Scientist: A glutamate on one of the target's loops sits ringed by binder side chains in the starting model. The target is the S-Ena type endospore appendage from Bacillaceae, and the binder is a nanobody.

The target sequence: MSKKKHKKHKKHKKHKSDVSTINKNCGNICGNLQLDNQVPKLDIWEIYHEKDATVFVSVYNSPTSTDSIKVQAFRKDGSSLFFNVPPGNTSSGTVDYAELIRVSRVNQGTIEGRFCLDINFQTNKD

The starting nanobody: QVQLVESGGGLVQPGRSLRLSCAASGYISDYKRLAWYRQAPGKQRELVASIYRNGSTYYADSVKGRFTISRDNGKNTVYLQMNSLKPEDTAVYYCNVRPPDYWGQGTQVTVSS

The predicted pose of the binder on its target:
């Protein structure tokens, strides 16, 4: 942001002009999940800069999995929330001020699944 | 809960250097983000520099090129090297770690001719 005060709206919005409190500079990140004894958890997203982020997280757990996926989100203030995704299901959530998204096994089974994240950086004052 | 203790502040002439240290009572490697903030009289506390677990750093525009944040996980200490000090750098400097946020008590830095 070296000259953040001079930045024009370079990165956002080709079609929508919604310039409210959410920067249109969002990213979609999708990937496959394979969790087992060798990889019992993954940090699928982590912030490395000072901007605040709202993350929409969606996690699918394949019916072939033998365990639920625990989705845990850590926020900037140190608080966290989580939800579990049983085999054959998809669950999603929204996390404001997200710092880290982690997926793990609930027990000691194997997981086949996938995730998608939609990351929106906020431009409003804190 | 971790306790943070800043040291290294003092009175210095413009153009000189100081190195601030922040000793932690617990492991700083447990925290994703380590930072230095400062607060001048009558002003809001502002972020000066931060360092993330992956080595990425951030510096406020007013200190970029002059200040360097670093860490020594073995000594559980966070540093702020402050070169080419200016009167505008006069403030109480606070060490911070998160998540969650823990703060030190602050150390005074005064830059005056």
């Amino acid at each position: 942001m070296s000259k953040k005060k001079h930045k024009k709206h370079k990165k956002h919005k080709k079609h929508k002009s919604d310039v409210s409190t959410i920067n249109k500079n969002c990213g979609n990140i999708c990937g496959n999940l394979q969790l087992d004894n060798q990889v019992p958890k993954l940090d699928i997203w982590e912030i490395y800069h000072e901007k605040d982020a709202t993350v929409f997280v969606s996690v699918y757990n394949s019916p072939t999995s033998t365990d639920s996926i625990k989705v845990q989100a850590f926020r900037k203030d140190g608080s966290s929330l989580f939800f579990n995704v049983p085999p054959g299901n998809t669950s999603s959530g929204t996390v404001d001020y997200a710092e880290l998204i982690r997926v793990s096994r609930v027990n000691q089974g194997t997981i086949e699944g996938r995730f998608c994240l939609d990351i929106n950086f906020q431009t409003n004052k804190d | 809960q971790v306790q943070l203790v800043e040291s290294g502040g003092g009175l210095v002439q413009p153009g000189r250097s100081l190195r601030l240290s922040c000793a932690a009572s617990g492991y700083i490697s447990d925290y994703k983000r380590l930072a230095w903030y400062r607060q001048a009289p009558g002003k809001q506390r502002e972020l000066v520099a931060s360092i993330y677990r992956n080595g990425s750093t951030y510096y406020a525009d007013s200190v970029k090129g002059r200040f360097t944040i670093s860490r020594d996980n073995g000594k559980n200490t966070v540093y702020l090297q402050m070169n080419s000090l200016k009167p505008e750098d006069t403030a109480v400097y606070y060490c911070n770690v998160r998540p969650p946020d823990y703060w030190g008590q602050g150390t005074q830095v005064t830059v005056s001719s």

I number each chain sequentially, without an antibody numbering scheme. What surrounds that glutamate?

Colleague: It is the target's Glu50. The binder's Arg33 forms a salt bridge with it, Ser50 and Tyr52 hydrogen-bond to it, and Leu47 and Tyr58 lie against it. Every structure here is computed, as is every verdict on whether binding rises, falls or holds. Each step makes replacements in the best design so far, which we call the parent sequence.

Scientist: Does R98D/P100K, in CDR3, make this nanobody a weaker binder?

Colleague: Yes, it is predicted to be weaker. The binder's Arg98 rests against the target's Lys76 despite their like charges, while its Pro100 has no consistent contact. The variant has no reliable placement on the target, so neither replacement can be blamed alone. The parent sequence stays.

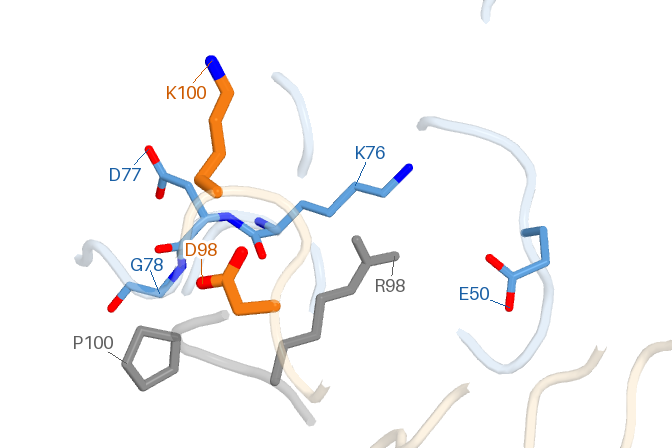
R98D/P100K laid onto the earlier design's pose near the target's Lys76, Asp77 and Gly78, with old side chains gray, new ones orange and target residues blue. Only one of the repeated predictions is pictured each time, with dashes for its possible hydrogen bonds; the discussion ignores those that don't recur across predictions.

Scientist: Does D101N, also in CDR3, reduce affinity?

Colleague: No, predicted affinity increases. The binder's Asp101 only grazes the target's Asp77, whereas Asn101 settles against the target's Gly78, and the binder's Arg98 gains contact with the target's Glu99. Removing a negative charge beside an acidic residue probably lets the loop sit more comfortably. D101N enters the parent sequence.

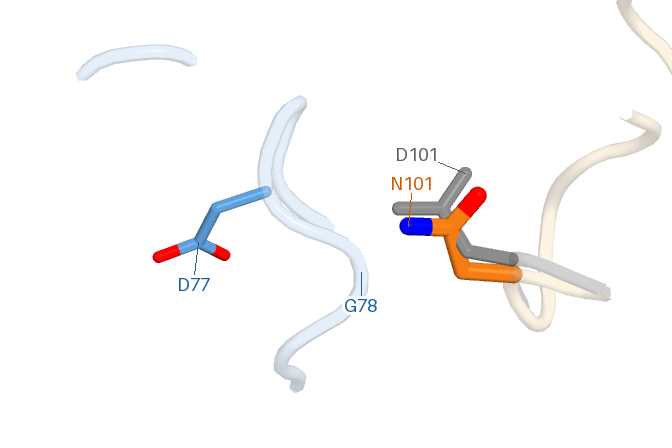
D101N by the target's Asp77 and Gly78, with the old binder laid onto the new pose.

Scientist: Would the R98Y variant outcompete that new parent sequence?

Colleague: No, it is expected to lose by a wide margin. The binder's Arg98 now lies against the target's Lys76 and Glu99, hydrogen-bonding to the backbone of the former and forming a salt bridge with the latter. With tyrosine, the pose is uncertain. A long, positive side chain seems important here, so arginine stays.

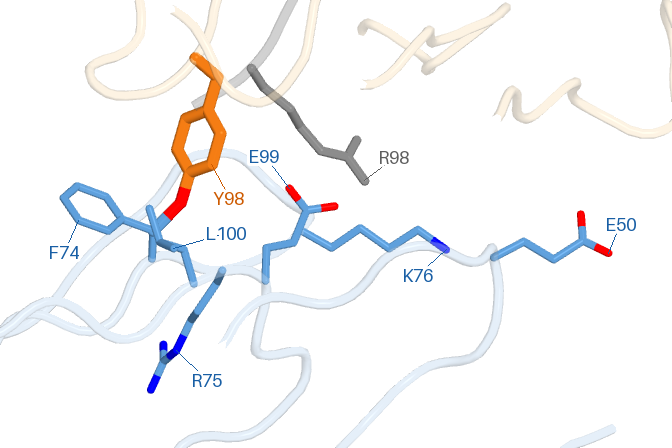
R98Y with the target's Phe74, Lys76 and Glu99.

Scientist: Does R33Y/N101H weaken binding?

Colleague: Yes, greatly, according to the prediction. In the parent sequence, Arg33 of CDR1 pairs with the target's Glu50, and Asn101 touches the target's Gly78. No dependable pose emerges for the variant. Losing the salt bridge is a plausible cause, but the histidine may contribute, and neither replacement is kept.

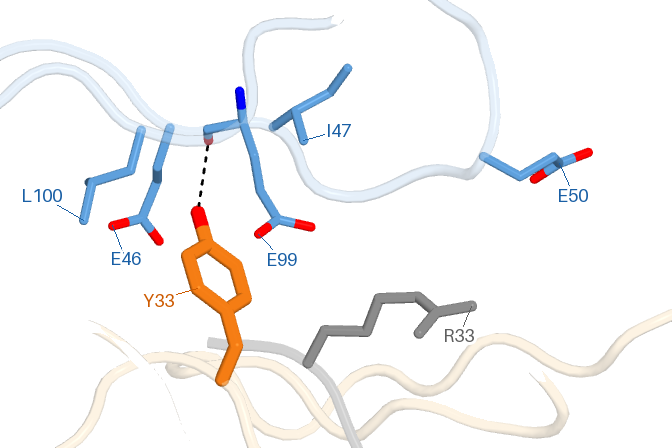
R33Y near the target's Ile47, Glu50 and Glu99.

Scientist: Does Y52V/R98V lower affinity?

Colleague: Yes, computed affinity falls sharply. Tyr52 of CDR2 lies along the target's Ile47, Tyr48 and His49, and hydrogen-bonds to the His49 backbone and to Glu50. Valine is short and has no polar group, so it is unlikely to stand in for either that tyrosine or the binder's Arg98. The variant cannot be placed with confidence, the effects cannot be separated, and both are dropped.

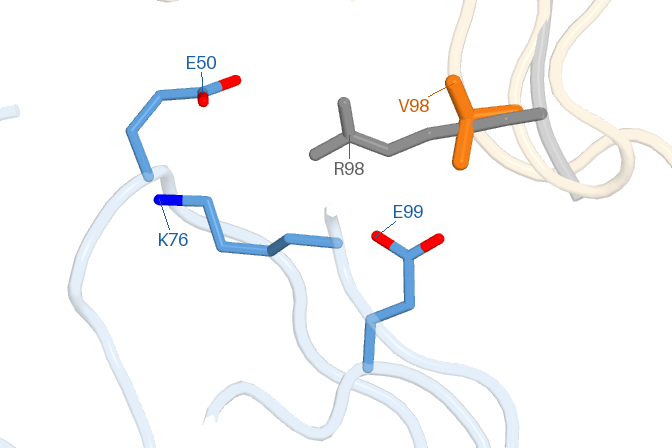
R98V laid onto the earlier design's pose, with the target's Glu50, Lys76 and Glu99.

Scientist: Would S56N, in CDR2, outcompete the parent sequence?

Colleague: Plausibly not; the predictions are evenly matched. The binder's Ser56 just brushes the target's Tyr48, and asparagine reaches far enough to hydrogen-bond to that residue's backbone. A bond at the edge of an interface may merely replace one to water, which could explain the lack of gain. Serine stays.

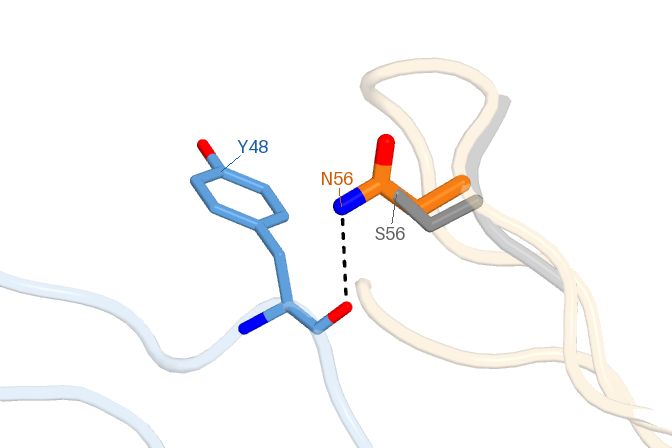
S56N beside the target's Tyr48.

Scientist: Does Y58M make the nanobody a weaker binder?

Colleague: Yes, it is modelled as weaker. Tyr58 of CDR2 lays its ring against the target's Glu50, and with methionine the binding position becomes doubtful. A flexible chain may be a poor substitute for a flat, rigid surface. The parent sequence is unchanged.

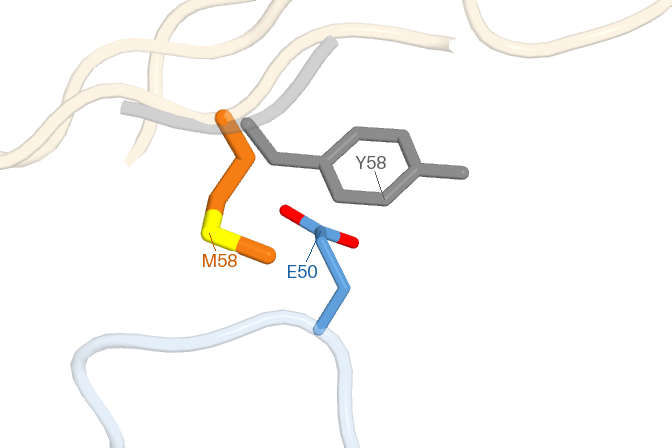
Y58M next to the target's Glu50.

Scientist: Does S50Q, also in CDR2, reduce affinity?

Colleague: Yes, predicted affinity drops a long way. The binder's Ser50 hydrogen-bonds to the target's Glu50. Glutamine can donate hydrogen bonds too, yet the variant finds no convincing pose. I infer that there is little room for a longer side chain, and we keep serine.

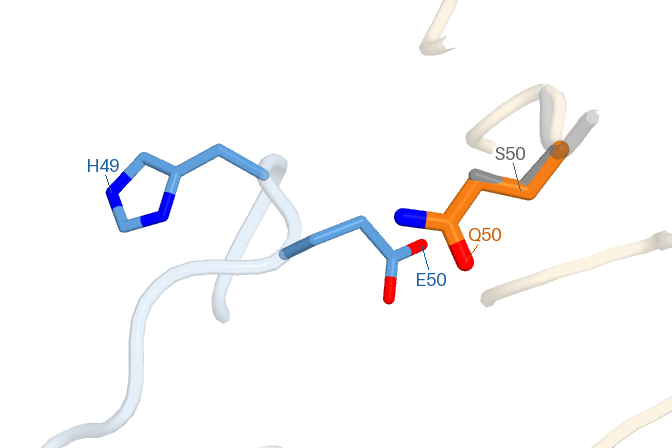
S50Q laid onto the earlier design's pose, by the target's His49 and Glu50.

Scientist: Would R33Q/Y52P beat the parent sequence for the target?

Colleague: No, it is expected to lose badly. Glutamine lacks the charge that the binder's Arg33 offers the target's Glu50. Proline lacks the ring and hydroxyl that the binder's Tyr52 presents to the target's loop from Ile47 to Glu50, and it may distort CDR2. The pose is unreliable, either replacement could be responsible, and neither carries forward.

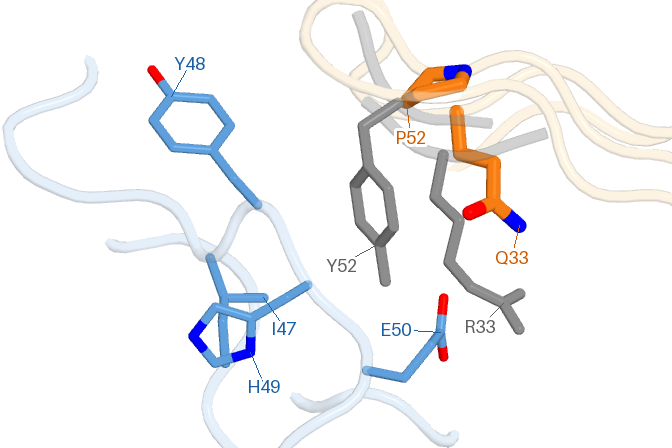
R33Q/Y52P with the target's Ile47, Tyr48, His49 and Glu50.

Scientist: Does K32H/N101M give a weaker binder?

Colleague: No, a much stronger one in the prediction. Lys32 of CDR1 forms salt bridges with the target's Asp43 and Glu46 and touches its Leu100. Histidine instead nestles among the target's Glu46, Ile47, Tyr48 and Glu99, hydrogen-bonding to Glu46 and the Ile47 backbone. The binder's Met101 keeps the contact with the target's Gly78. Elsewhere, the binder's Pro99 meets the target's Leu100, while its Arg53 comes near the like-charged Arg102 of the target.

A snug fit at binder position 32 may be worth more than the lysine's salt bridges, but the credit belongs to the pair. Both join the parent sequence.

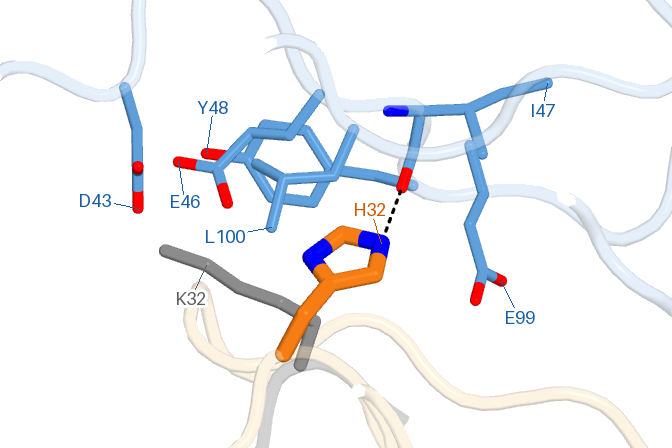
K32H among the target's Asp43, Glu46, Ile47, Tyr48, Glu99 and Leu100.

Scientist: Does S56N reduce affinity in this new background?

Colleague: No, computed affinity seems steady. Where the binder's Ser56 hardly reaches the target's Tyr48, asparagine both hydrogen-bonds to its backbone and rests against it. The added contact again brings no clear benefit, so serine remains.

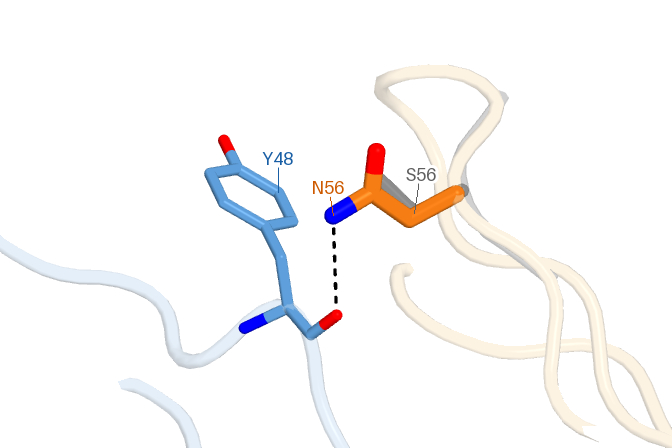
S56N and the target's Tyr48.

Scientist: Would Y52A outcompete the parent sequence?

Colleague: No, it is predicted to fall far behind. Of the target residues that the binder's Tyr52 covers, alanine touches only Tyr48, and the hydrogen bonds to the His49 backbone and Glu50 disappear. The binder's Arg33 gains bonds to the target's Ile47 backbone and Glu99, but its Arg98 lets go of the target's Lys76. This step isolates the tyrosine and suggests that it helps position the whole interface. It stays.

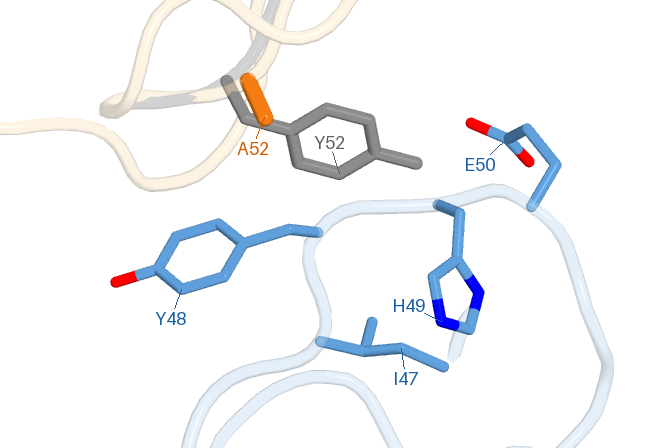
Y52A against the target's Ile47, Tyr48, His49 and Glu50.

Scientist: Does R53K, in CDR2, weaken binding?

Colleague: No, modelled binding is about the same. The binder's Arg53 forms salt bridges with the target's Asp43 and Glu46, but sits close to the target's positive Arg102. Lysine keeps only the Glu46 bridge and avoids that neighbour. Meanwhile, contact with the target's Leu100 passes from the binder's Pro99 to its His32. The gains and losses may cancel, and the parent sequence keeps arginine.

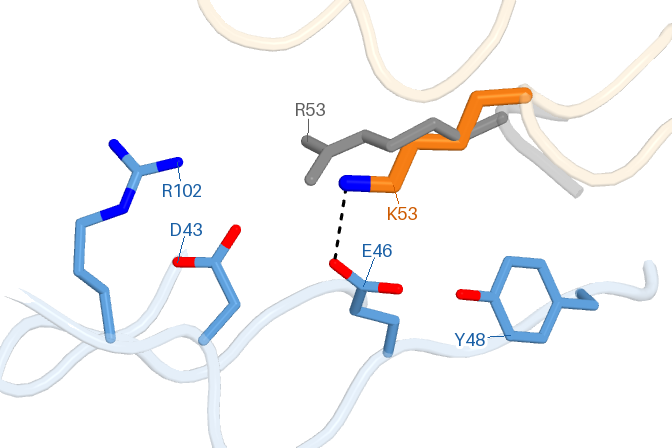
R53K with the target's Asp43, Glu46 and Arg102.

Scientist: Does H32L lower affinity?

Colleague: No, affinity is predicted to rise. Leucine gives up the histidine's hydrogen bonds and its contact with the target's Ile47, but still fits against the target's Glu46, Tyr48 and Glu99. The binder's Tyr52 also closes onto the target's Glu50. Glutamates have nonpolar stems, and together with the tyrosine they may make a niche where shape matters more than hydrogen bonding. H32L goes into the parent sequence.

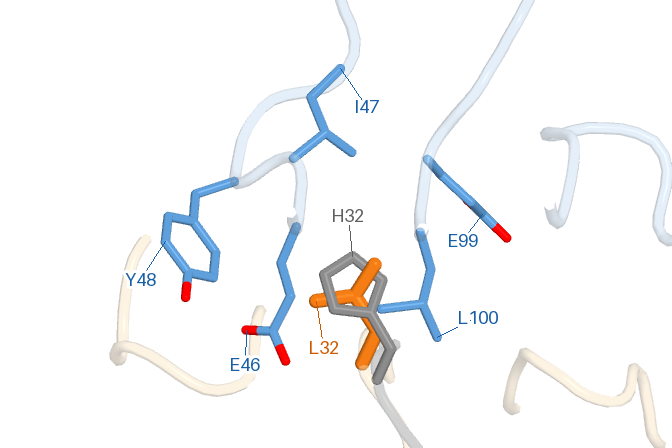
H32L among the target's Glu46, Ile47, Tyr48 and Glu99.

Scientist: Would S50R win the target from that parent sequence?

Colleague: No, it is expected to lose heavily. The arginine turns serine's hydrogen bond with the target's Glu50 into a salt bridge, but the binder's Leu47 and Tyr52 no longer sit snugly against that glutamate. As with glutamine, the likely problem is bulk, which even a complementary charge does not offset. Serine stays.

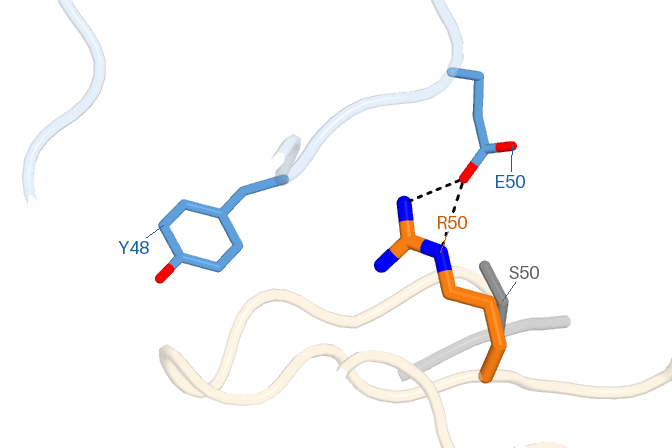
S50R by the target's Tyr48 and Glu50.

Scientist: Does Y58L make the nanobody a weaker binder?

Colleague: Yes, the prediction is weaker. Leucine touches the target's Glu50 just as tyrosine does, so the contacts alone do not explain it. Since methionine also falls short, the aromatic ring or its hydroxyl may matter. We keep the binder's Tyr58.

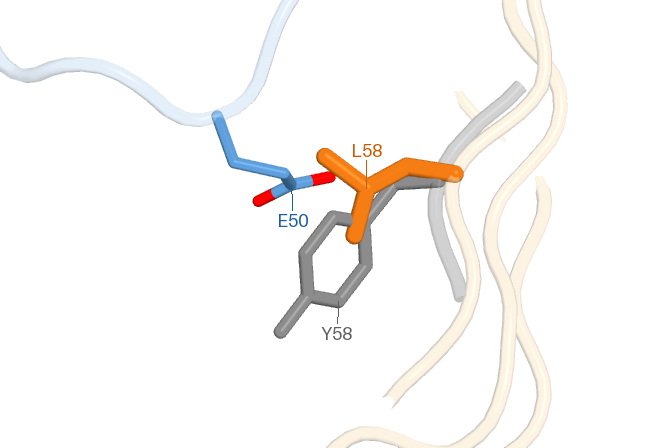
Y58L beside the target's Glu50.

Scientist: Does L32W reduce affinity?

Colleague: Yes, computed affinity decreases steeply. Tryptophan keeps leucine's contacts, extends to the target's Ile47 and Leu100, and hydrogen-bonds to the Ile47 backbone. However, the binder's Tyr52 loses its contact with Ile47 and its bond to the target's His49 backbone, and the binder's Arg98 no longer rests against the target's Glu99. The large ring seems to gain its own contacts by displacing its neighbours, so leucine stays.

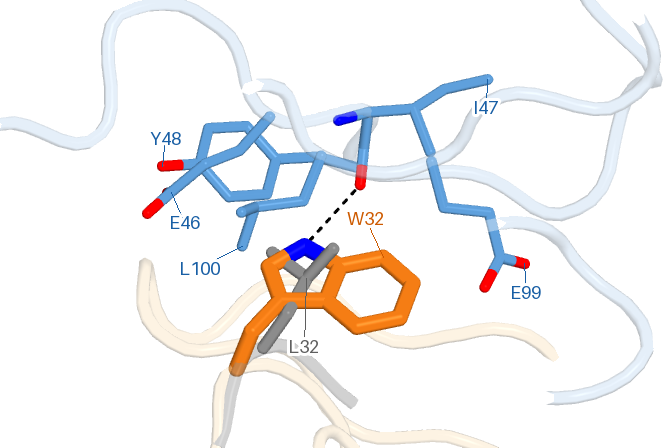
L32W with the target's Glu46, Ile47, Tyr48, Glu99 and Leu100.

Scientist: Would L32F/R53F outcompete the parent sequence?

Colleague: No, it is predicted to lose by a large margin. The binder's Phe32 adds contacts with the target's Ile47 and Leu100, while its Tyr52 slips away from the target's Ile47 and sits less closely on Glu50. The binder's Phe53 finds no lasting partner, leaving behind arginine's salt bridges to the target's Asp43 and Glu46. Crowding and lost charge are both plausible causes, and neither replacement is kept.

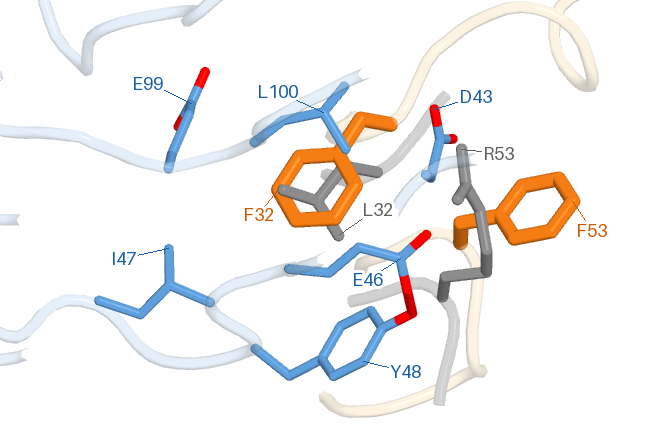
L32F/R53F near the target's Asp43, Glu46, Ile47, Tyr48 and Leu100.

Scientist: Which design comes out best overall?

Colleague: The one carrying K32L/D101M relative to the start, reached through D101N, K32H/N101M and H32L. It is predicted to bind far better than the starting nanobody, with a confidently modelled interface.

Its sequence: QVQLVESGGGLVQPGRSLRLSCAASGYISDYLRLAWYRQAPGKQRELVASIYRNGSTYYADSVKGRFTISRDNGKNTVYLQMNSLKPEDTAVYYCNVRPPMYWGQGTQVTVSS

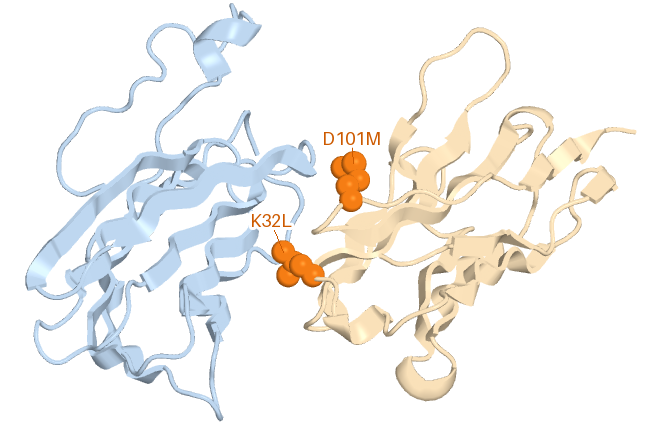
The whole final complex, with the target pale blue, the binder pale orange and the side chains of K32L/D101M as orange spheres.

Scientist: So what does this target want from a binder?

Colleague: The predictions favor a close fit around the target's Glu50, with a small hydrogen-bonding serine at binder position 50 and tyrosines at 52 and 58. The binder's Arg33 supplies the counter-charge, though it is only ever replaced together with another residue.

On the target's acidic strands, they favor positive side chains: arginine at binder position 98 for Glu99 and the nearby Lys76 backbone, and arginine or lysine at 53 for Glu46. At binder position 32, a medium-sized nonpolar leucine does best against the target's Glu46, Tyr48 and Glu99. At 101, they favor an uncharged residue beside the target's Asp77 and Gly78, with methionine in the best design.

They argue against enlarging binder position 50, putting a ring as large as tryptophan's at 32, removing the tyrosines or Arg98, and leaving an acid at 101. Extra contacts at 56 make little predicted difference, and a new bond elsewhere can be a poor trade if it disturbs how the binder's Tyr52 lies along the target's loop.